# Mutating a nanobody against a DUF2087 domain

The nanobody covers a largely helical surface of a DUF2087 domain-containing protein from Pseudolysinimonas. Two helical stretches present arginines alongside acidic and aromatic side chains, and nearby loops add prolines, threonines and glutamates. All structures and binding outcomes described here are computed predictions, and none comes from an experiment.

Target sequence: MPVPDESVRRFLVRGEDTIDRYPRRQTDRRMLLQWIADRTFPPGEPALTESEVNGRLYRYSEDVAVLRRYLVDAGMLDRSSDGTAYRRILISVVE

Starting nanobody: QVQLQESGGGSVQAGGSLRLSCVASGSVSSIDPMDWYRQAPGKQRELVAGIISVGKTWYGDFVKGRFTISRDNAKNTVYLQMDSLKPEDTAVYYCAALVLLSGPGAEPYWGHGTQVTVSS

Predicted starting complex, target first:
């Protein structure tokens, strides 16, 4: 279920993949986060360190820690209890 | 299919310099970012530096201005200039790249690594 590029363009800096602002509506915010996760973290990949996650996310945000936290909170990344490992979660929701 | 080939590793005295190169070959039309990571024995792999095609860079905190990443988009090559090297920089250095797929998704690729050894 791919998120079309045009559906997130308005939240990005013109001509860039950098987030200009996070959407206020929850559905739009999840759509932006899904678009980033799908382009960044293939399912089934071995666990990543926090440094490796940051190395993929910096193109989208100067505040990588905030973006990383949003992806965990949205259920798209799973963070280990000791904070040393991250895994992509693919969640299917039938509406 | 993408292959990443590192070069430029070796042994150097503390305070010395090395320049690493990584060339991407194969189906290279949508590679972004290209990054350098390192892993010392018994430690986790950590980001050294990254660069995207439009020139935006990101550095690990430990770099503190000692290393410079650059990229030649026409050659799909990334460089890491490493100055003021310390024994703590001794590690295997890996090139990494992410290839965006035409459908949703991405494919991560890693090089085989190049050894950097800094002796006191």
């Amino acid at each position: 279920m791919p998120v079309p590029d045009e559906s997130v363009r308005r939240f990005l800096v013109r001509g860039e993949d950098t987030i200009d602002r996070y959407p206020r509506r929850q559905t739009d915010r999840r759509m932006l986060l899904q678009w980033i996760a799908d382009r960044t973290f293939p399912p089934g990949e071995p666990a990543l360190t926090e440094s490796e996650v940051n190395g993929r996310l910096y193109r989208y945000s100067e505040d990588v820690a905030v973006l990383r936290r949003y992806l965990v909170d949205a259920g798209m990344l799973d963070r280990s209890s000791d904070g040393t490992a991250y895994r992509r979660i693919l969640i299917s929701v039938v509406e | 299919q993408v292959q990443l080939q590192e070069s430029g590793g070796g042994s150097v005295q503390a305070g010395g310099s090395l320049r690493l190169s990584c060339v991407a070959s194969g189906s290279v039309s949508s590679i972004d970012p290209m990054d350098w990571y390192r892993q010392a024995p018994g430690k986790q792999r950590e980001l050294v530096a990254g660069i995207i095609s439009v020139g935006k860079t990101w550095y690990g905190d430990f770099v503190k201005g000692r290393f410079t990443i650059s990229r030649d988009n026409a050659k799909n090559t990334v460089y890491l200039q490493m100055d003021s090297l310390k024994p703590e920089d001794t590690a295997v250095y890996y090139c990494a790249a992410l290839v965006l797929l035409s459908g949703p998704g991405a494919e991560p690729y890693w090089g085989h690594g190049t050894q950097v050894t800094v002796s006191s």

Residues are numbered sequentially along each chain, without an antibody numbering scheme. Initially, the binder's framework meets target Thr49, Ser51, Glu52 and Gly55. Of its three variable loops, CDR1 and CDR2 converge on target Arg59, while CDR3 reaches target Pro2, Asp38, Pro42 and Glu45. Each variant mutates the best nanobody so far, the incumbent, and is compared with it.

## 1. Positions 50 and 100

This variant changes glycine 50 to proline in CDR2 and leucine 100 to asparagine in CDR3. Gly50 has no steady target contact, and Leu100 grazes target Arg39 and Arg59. The binder bearing both is predicted to engage the target far less tightly than the incumbent. No reliable pose emerges. Proline may strain the backbone, or asparagine may suit its surroundings poorly.

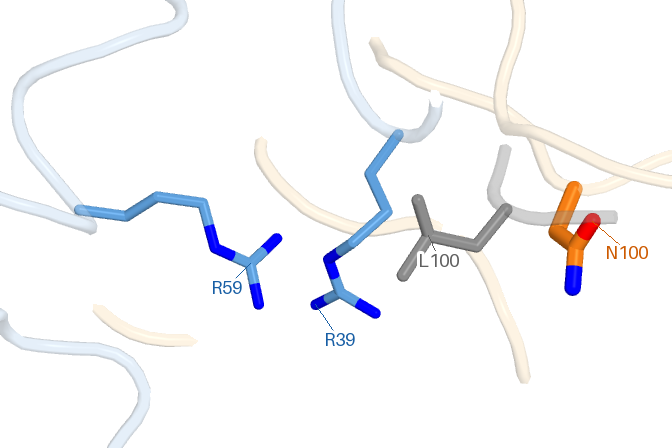
Leucine 100 to asparagine is overlaid on the earlier pose, with the old side chain gray, the new one orange, and target Arg39 and Arg59 blue. Here and below, any dashes link polar atoms that lie close in one sampled model; the description keeps to bonds found in a majority of the models.

## 2. Positions 33 and 104

Proline 33 to arginine in CDR1 accompanies proline 104 to alanine in CDR3. Pro33 brushes target Arg59, and Pro104 rests on target Pro2. Predicted binding is improved, and this variant becomes the incumbent.

Arg33 hydrogen-bonds to the backbone of target Gly55 and Arg56 and lies against Arg56, while Ala104 keeps the Pro2 contact. Binder Lys56 gains packing with target Glu16 and Thr18, and binder Trp58 with target Arg59, although some hydrogen bonds elsewhere disappear. Arginine's long reach and hydrogen-bond donors plausibly help, but neither mutation is tested alone.

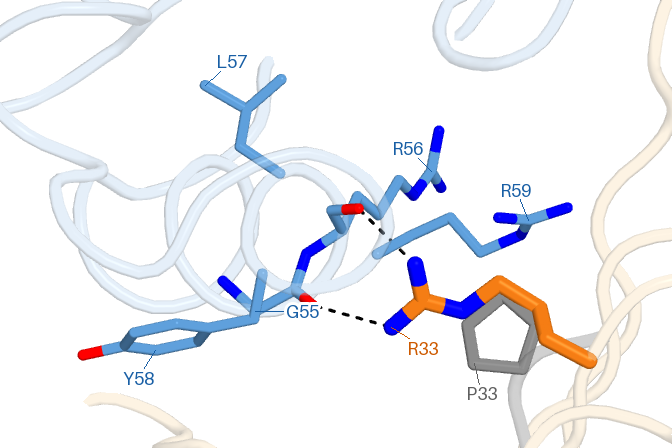
Proline 33 to arginine is shown with target Gly55 through Arg59.

## 3. Position 52

Isoleucine 52 to serine replaces a CDR2 side chain that leans on target Arg59. Swapped into the incumbent, it is predicted to impair binding severely. The nanobody cannot be placed with confidence. Small, polar serine probably fails to cover the hydrocarbon stem of the arginine as isoleucine does.

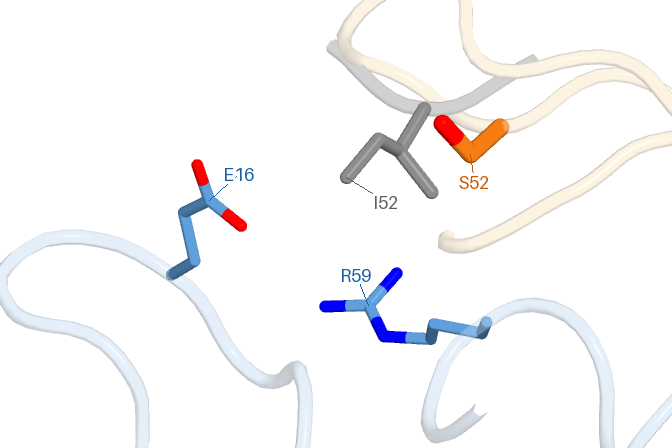
Isoleucine 52 to serine appears beside target Glu16 and Arg59.

## 4. Positions 33 and 108

Arginine 33 to proline is paired with proline 108 to leucine in CDR3. Arg33 bonds to the backbone of target Gly55 and Arg56, and Pro108 sits against target Pro42 and Glu45. The resulting binder is predicted to hold the target less tightly than the incumbent.

Both new residues make only glancing contacts, and binder Lys56 leaves target Glu16 and Thr18. Binder Asp32 regains a hydrogen bond to target Arg59 and binder Leu98 meets target Pro42, apparently without making up the loss. Either mutation could be responsible.

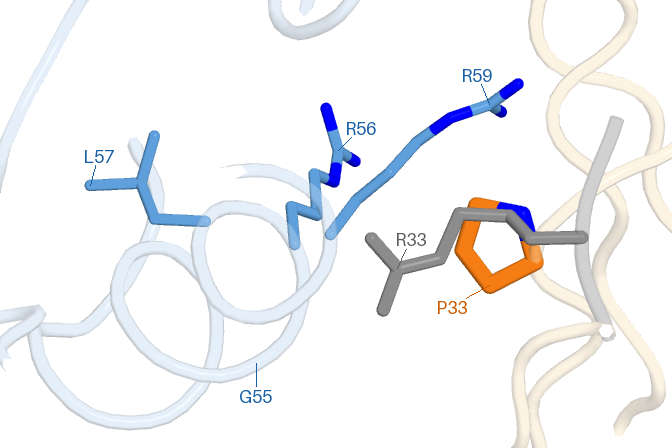
Arginine 33 to proline is shown with target Gly55, Arg56, Leu57 and Arg59.

## 5. Positions 103 and 104

Glycine 103 to valine and alanine 104 to lysine alter CDR3 where Gly103 skims target Pro2 and Ala104 rests on it. Computed binding is greatly impaired. No dependable complex is obtained. The loop may need glycine's flexibility, or a long, charged lysine may sit badly against the nonpolar proline ring.

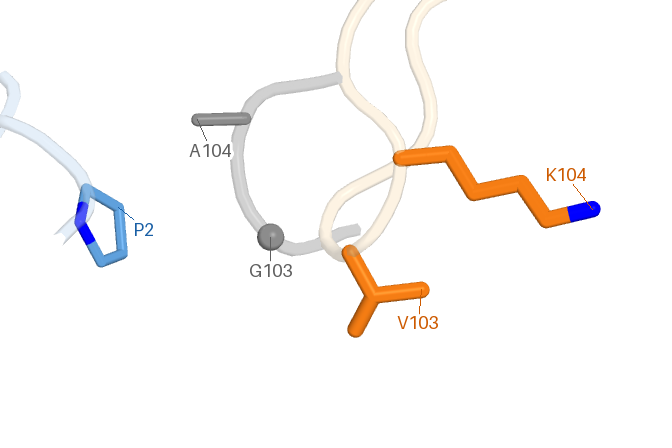
Glycine 103 to valine and alanine 104 to lysine are overlaid on the earlier pose near target Pro2.

## 6. Positions 33 and 98

Arginine 33 to proline now accompanies leucine 98 to tryptophan in CDR3. Arg33 bonds to the target backbone, while Leu98 lightly touches target Arg39 and Thr40. In the incumbent, these changes are expected to weaken binding sharply. The pose becomes uncertain. Proline cannot donate arginine's hydrogen bonds and tryptophan may crowd the interface, but their effects cannot be separated.

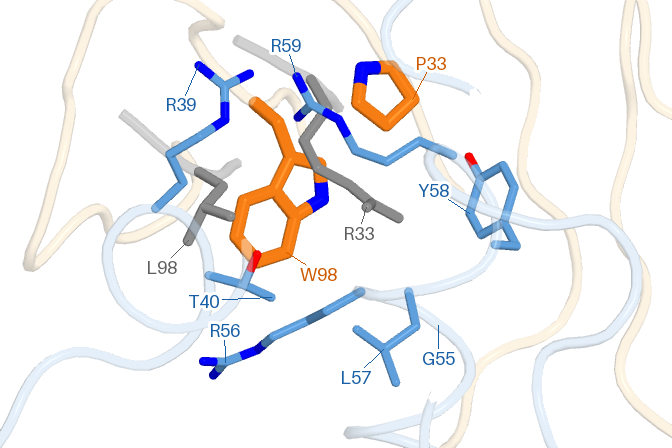
Arginine 33 to proline and leucine 98 to tryptophan appear with target Arg39, Thr40 and Gly55 through Arg59.

## 7. Position 106

Alanine 106 to asparagine enlarges a CDR3 residue lying against target Arg39. The binder bearing it is predicted to engage the target much less tightly than the incumbent. No bound arrangement is well supported, perhaps because the amide needs more room than the methyl group it replaces.

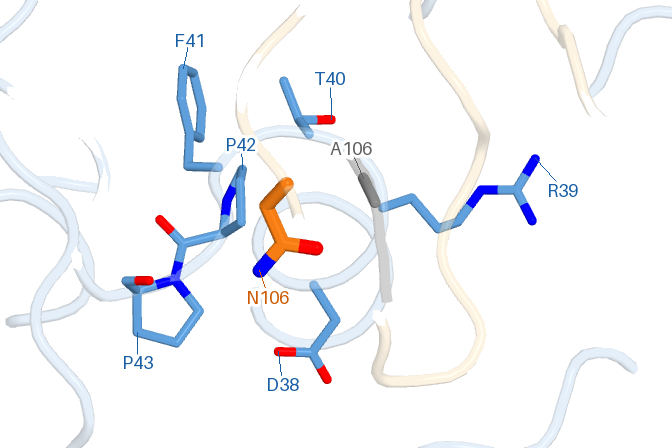
Alanine 106 to asparagine is overlaid on the earlier pose beside target Asp38 through Pro43.

## 8. Position 105

Glycine 105 to serine adds a side chain where CDR3 just reaches target Asp38. Modelled binding is impaired. Ser105 still only grazes Asp38. Binder Ala106 gains contact with target Pro42, but binder Leu47 loses target Tyr58, and binder Lys56 loses target Glu16 and Thr18. These distant changes suggest that restricting the loop shifts how the whole nanobody sits.

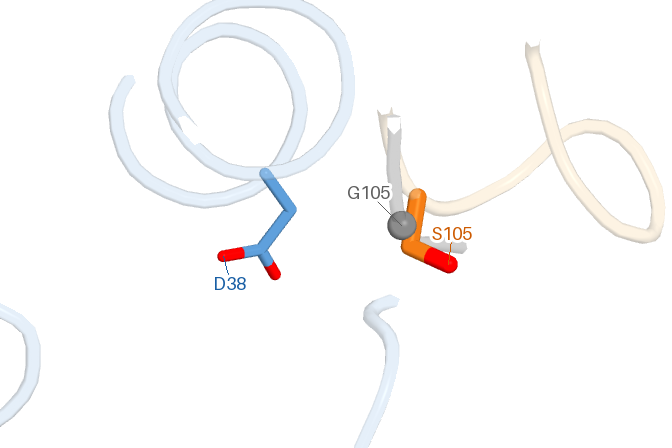
Glycine 105 to serine is shown next to target Asp38.

## 9. Positions 32 and 33

Aspartate 32 to phenylalanine and arginine 33 to threonine both alter CDR1. Asp32 forms a salt bridge with target Arg59, and Arg33 bonds to target Gly55 and Arg56. Introduced together, they are predicted to impair binding heavily. No trustworthy pose remains. Phenylalanine cannot form the salt bridge and threonine probably lacks arginine's reach, so both may contribute.

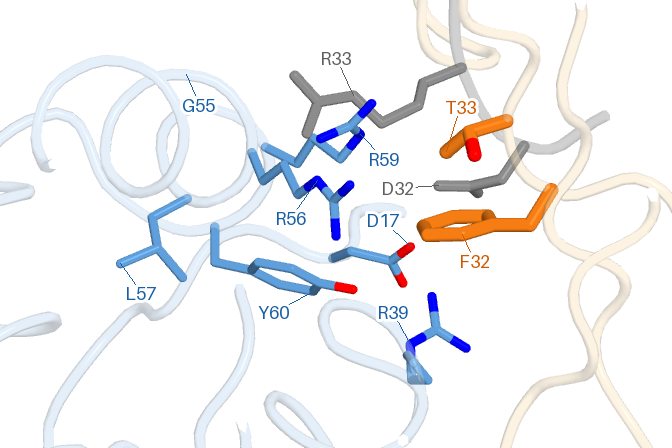
Aspartate 32 to phenylalanine and arginine 33 to threonine appear among target residues including Arg39, Gly55, Arg56 and Arg59.

## 10. Position 98

Leucine 98 to lysine puts a charge on a residue in faint contact with target Arg39 and Thr40. This binder is expected to grip the target far less tightly than the incumbent. Its placement is unresolved, and repulsion from the nearby target Arg39 and Arg56 is a plausible cause.

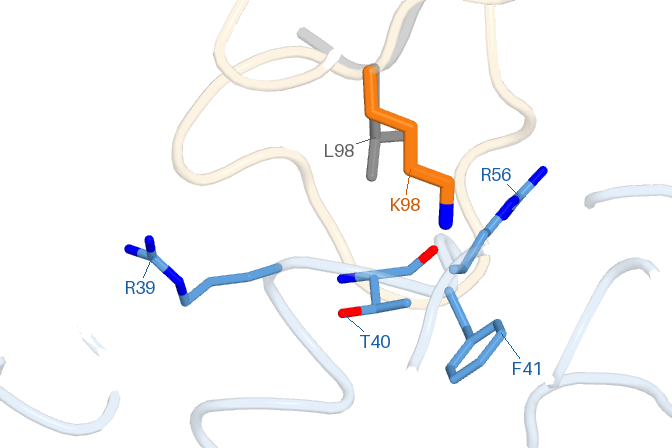
Leucine 98 to lysine is overlaid on the earlier pose with target Arg39, Thr40, Phe41 and Arg56.

## 11. Position 100

Leucine 100 to alanine shortens a side chain that, in the incumbent, lies against target Arg39. Predicted binding is much poorer. The complex cannot be modelled reliably, which suggests that a methyl group cannot replace leucine's nonpolar contact with the arginine.

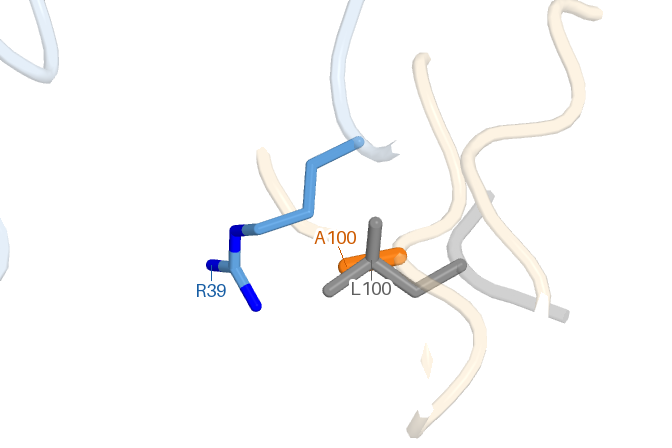
Leucine 100 to alanine is shown with target Arg39.

## 12. Position 100

Leucine 100 to asparagine, now made alone, offers target Arg39 a polar neighbour in place of leucine's packing. Swapped into the incumbent, it greatly reduces computed binding. No convincing pose is found. Since asparagine is close to leucine in size, the position probably needs hydrophobic character as well as bulk.

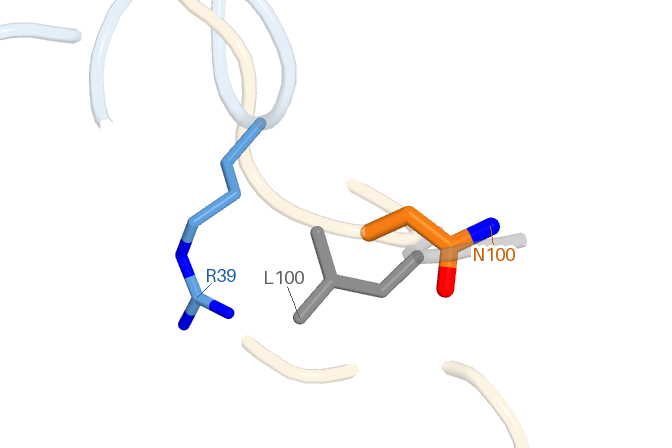
Leucine 100 to asparagine is overlaid on the earlier pose beside target Arg39.

## 13. Position 106

Alanine 106 to serine adds a hydroxyl to the methyl group resting on target Arg39. The binder bearing it is predicted to engage the target more tightly than the incumbent, and takes its place.

Ser106 retains the packing, hydrogen-bonds to the backbone of target Asp38 and Arg39, and also pairs its own backbone with that of Asp38. In the binder's framework, Tyr37 gains contact with target Gly55 and a hydrogen bond to the backbone of target Arg56, while binder Arg45 settles against target Glu52. Serine seems small enough to bond where asparagine may not fit.

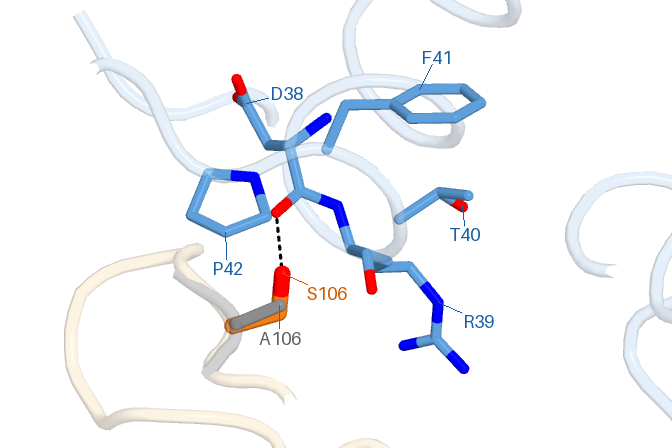
Alanine 106 to serine is shown with target Asp38 through Pro42.

## 14. Position 106

Serine 106 to arginine replaces the residue now bonded to target Asp38 and Arg39. Modelled binding is severely impaired. The nanobody has no well-defined placement. As with asparagine, excess size is a likely cause, possibly compounded by positive charge beside target Arg39.

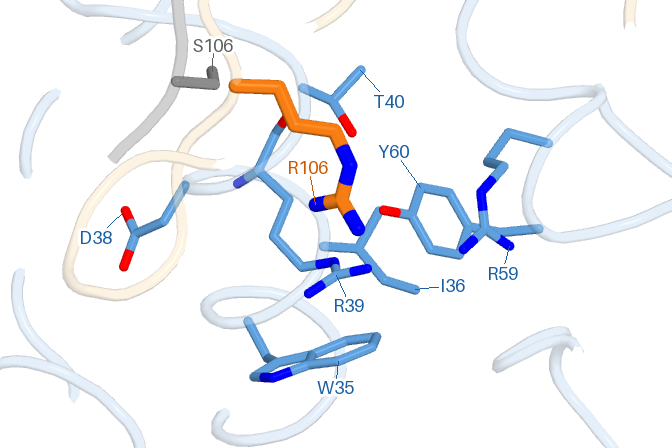
Serine 106 to arginine is overlaid on the earlier pose among target residues including Asp38, Arg39 and Thr40.

## 15. Position 52

Isoleucine 52 to leucine moves the branch point of a side chain that now contacts target Glu16 and Arg59. Placed in the incumbent, it is predicted to weaken binding. Leu52 keeps only Arg59. Binder Arg33 loses its packing with target Arg59, and binder Tyr37 loses its contacts with target Gly55 and Arg56. Shape appears to matter even when size is conserved.

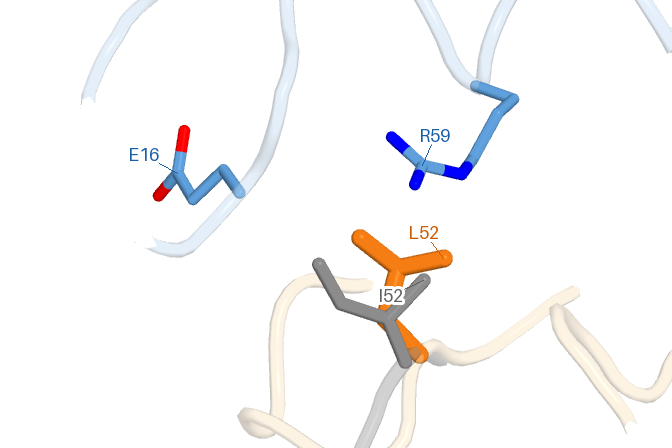
Isoleucine 52 to leucine appears with target Glu16 and Arg59.

## 16. Position 52

Isoleucine 52 to valine keeps the branching but removes a carbon from the contact with target Glu16 and Arg59. This binder is computed to engage the target less tightly than the incumbent.

Val52 reaches only Arg59. Binder Asp32 loses its salt bridge to target Arg39, and binder Arg33 its packing with target Arg56 and Arg59. Binder Tyr37 gains contacts, but binder Arg45 approaches the like-charged target Arg56. The shorter side chain may let the interface slip.

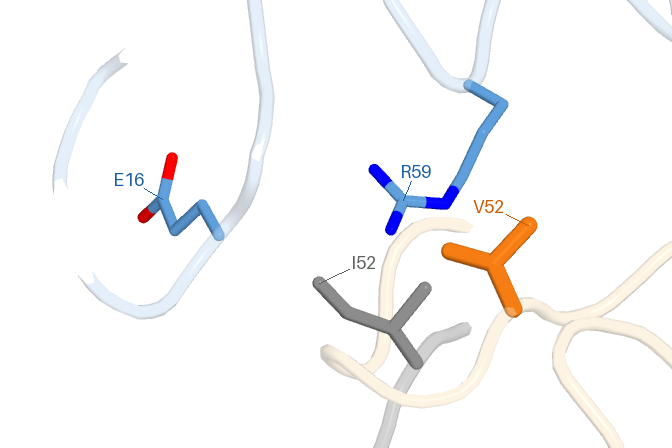
Isoleucine 52 to valine is shown beside target Glu16 and Arg59.

## 17. Position 32

Aspartate 32 to arginine reverses the charge of a residue salt-bridged to target Arg39 and Arg59. Predicted binding is drastically impaired. No credible pose results, most likely because attraction to both arginines becomes repulsion.

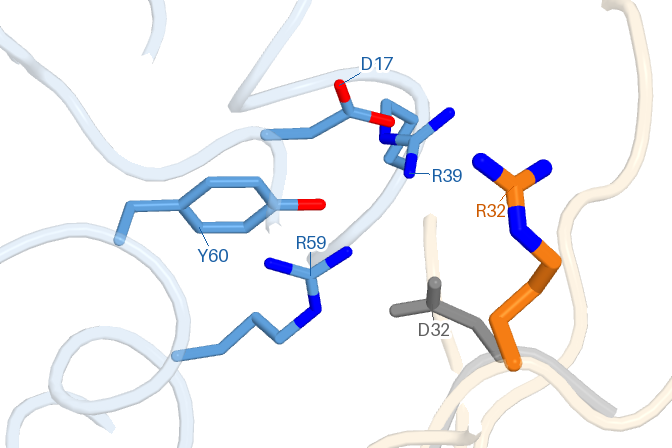
Aspartate 32 to arginine is overlaid on the earlier pose with target Asp17, Arg39, Arg59 and Tyr60.

## 18. Positions 52 and 98

Isoleucine 52 to valine is combined with leucine 98 to tyrosine. Ile52 contacts target Glu16 and Arg59, and Leu98 now rests on target Arg56. Swapped into the incumbent, the pair is predicted to impair binding greatly. The bound geometry is indeterminate. Valine alone is less damaging, so tyrosine probably adds to the loss, perhaps by crowding.

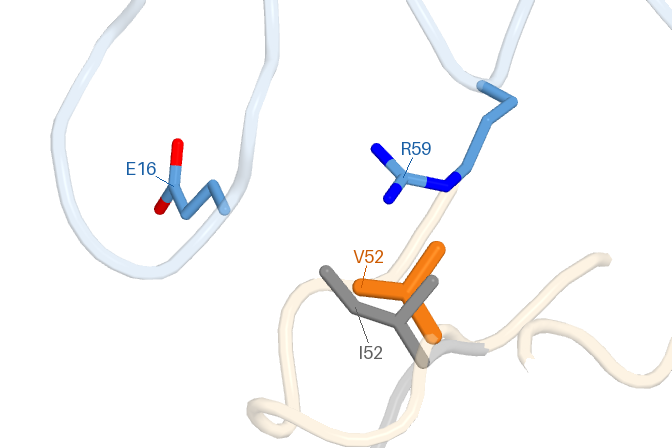
Isoleucine 52 to valine is overlaid on the earlier pose near target Glu16 and Arg59.

## The final design and what the target favors

The best design is variant 13, which carries proline 33 to arginine, proline 104 to alanine and alanine 106 to serine. Its interface is modelled with confidence, and its predicted binding is far better than that of the starting nanobody.

Final sequence: QVQLQESGGGSVQAGGSLRLSCVASGSVSSIDRMDWYRQAPGKQRELVAGIISVGKTWYGDFVKGRFTISRDNAKNTVYLQMDSLKPEDTAVYYCAALVLLSGAGSEPYWGHGTQVTVSS

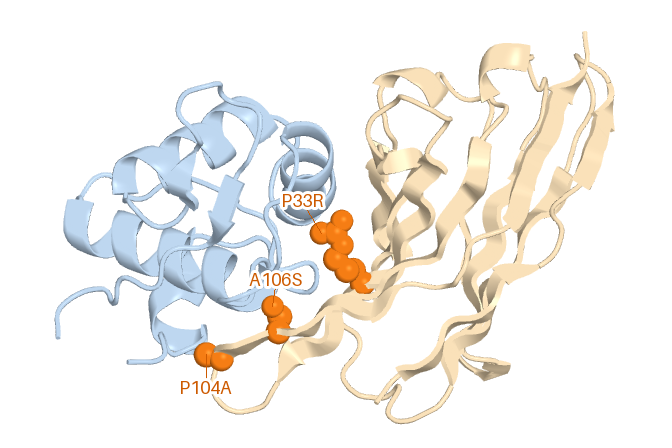
The final complex has the target in pale blue, the binder in pale orange, and side chains that differ from the start as orange spheres.

The predictions favor a binder organized around target Arg39, Arg56 and Arg59, using their charges, hydrocarbon stems and backbone. On the binder, acidic Asp32 supplies the opposite charge, while aliphatic Ile52, Leu98 and Leu100 supply the packing. A small hydroxyl side chain at 106 bonds to the target backbone, as does the long Arg33, although the latter's benefit is seen only together with Ala104. Binder Tyr37, Gln44, Arg45, Leu47, Val54, Lys56 and Trp58 extend the interface but are never varied.

The predictions disfavor positive charge at binder positions 32, 98 and 106, side chains larger than serine at 106, short or polar residues at 100, and even conservative replacements of Ile52. They prefer glycine to serine at 105. Aromatic residues at 98 and replacements of Gly50, Gly103 or Pro108 also look unfavorable, though that evidence comes only from paired mutations.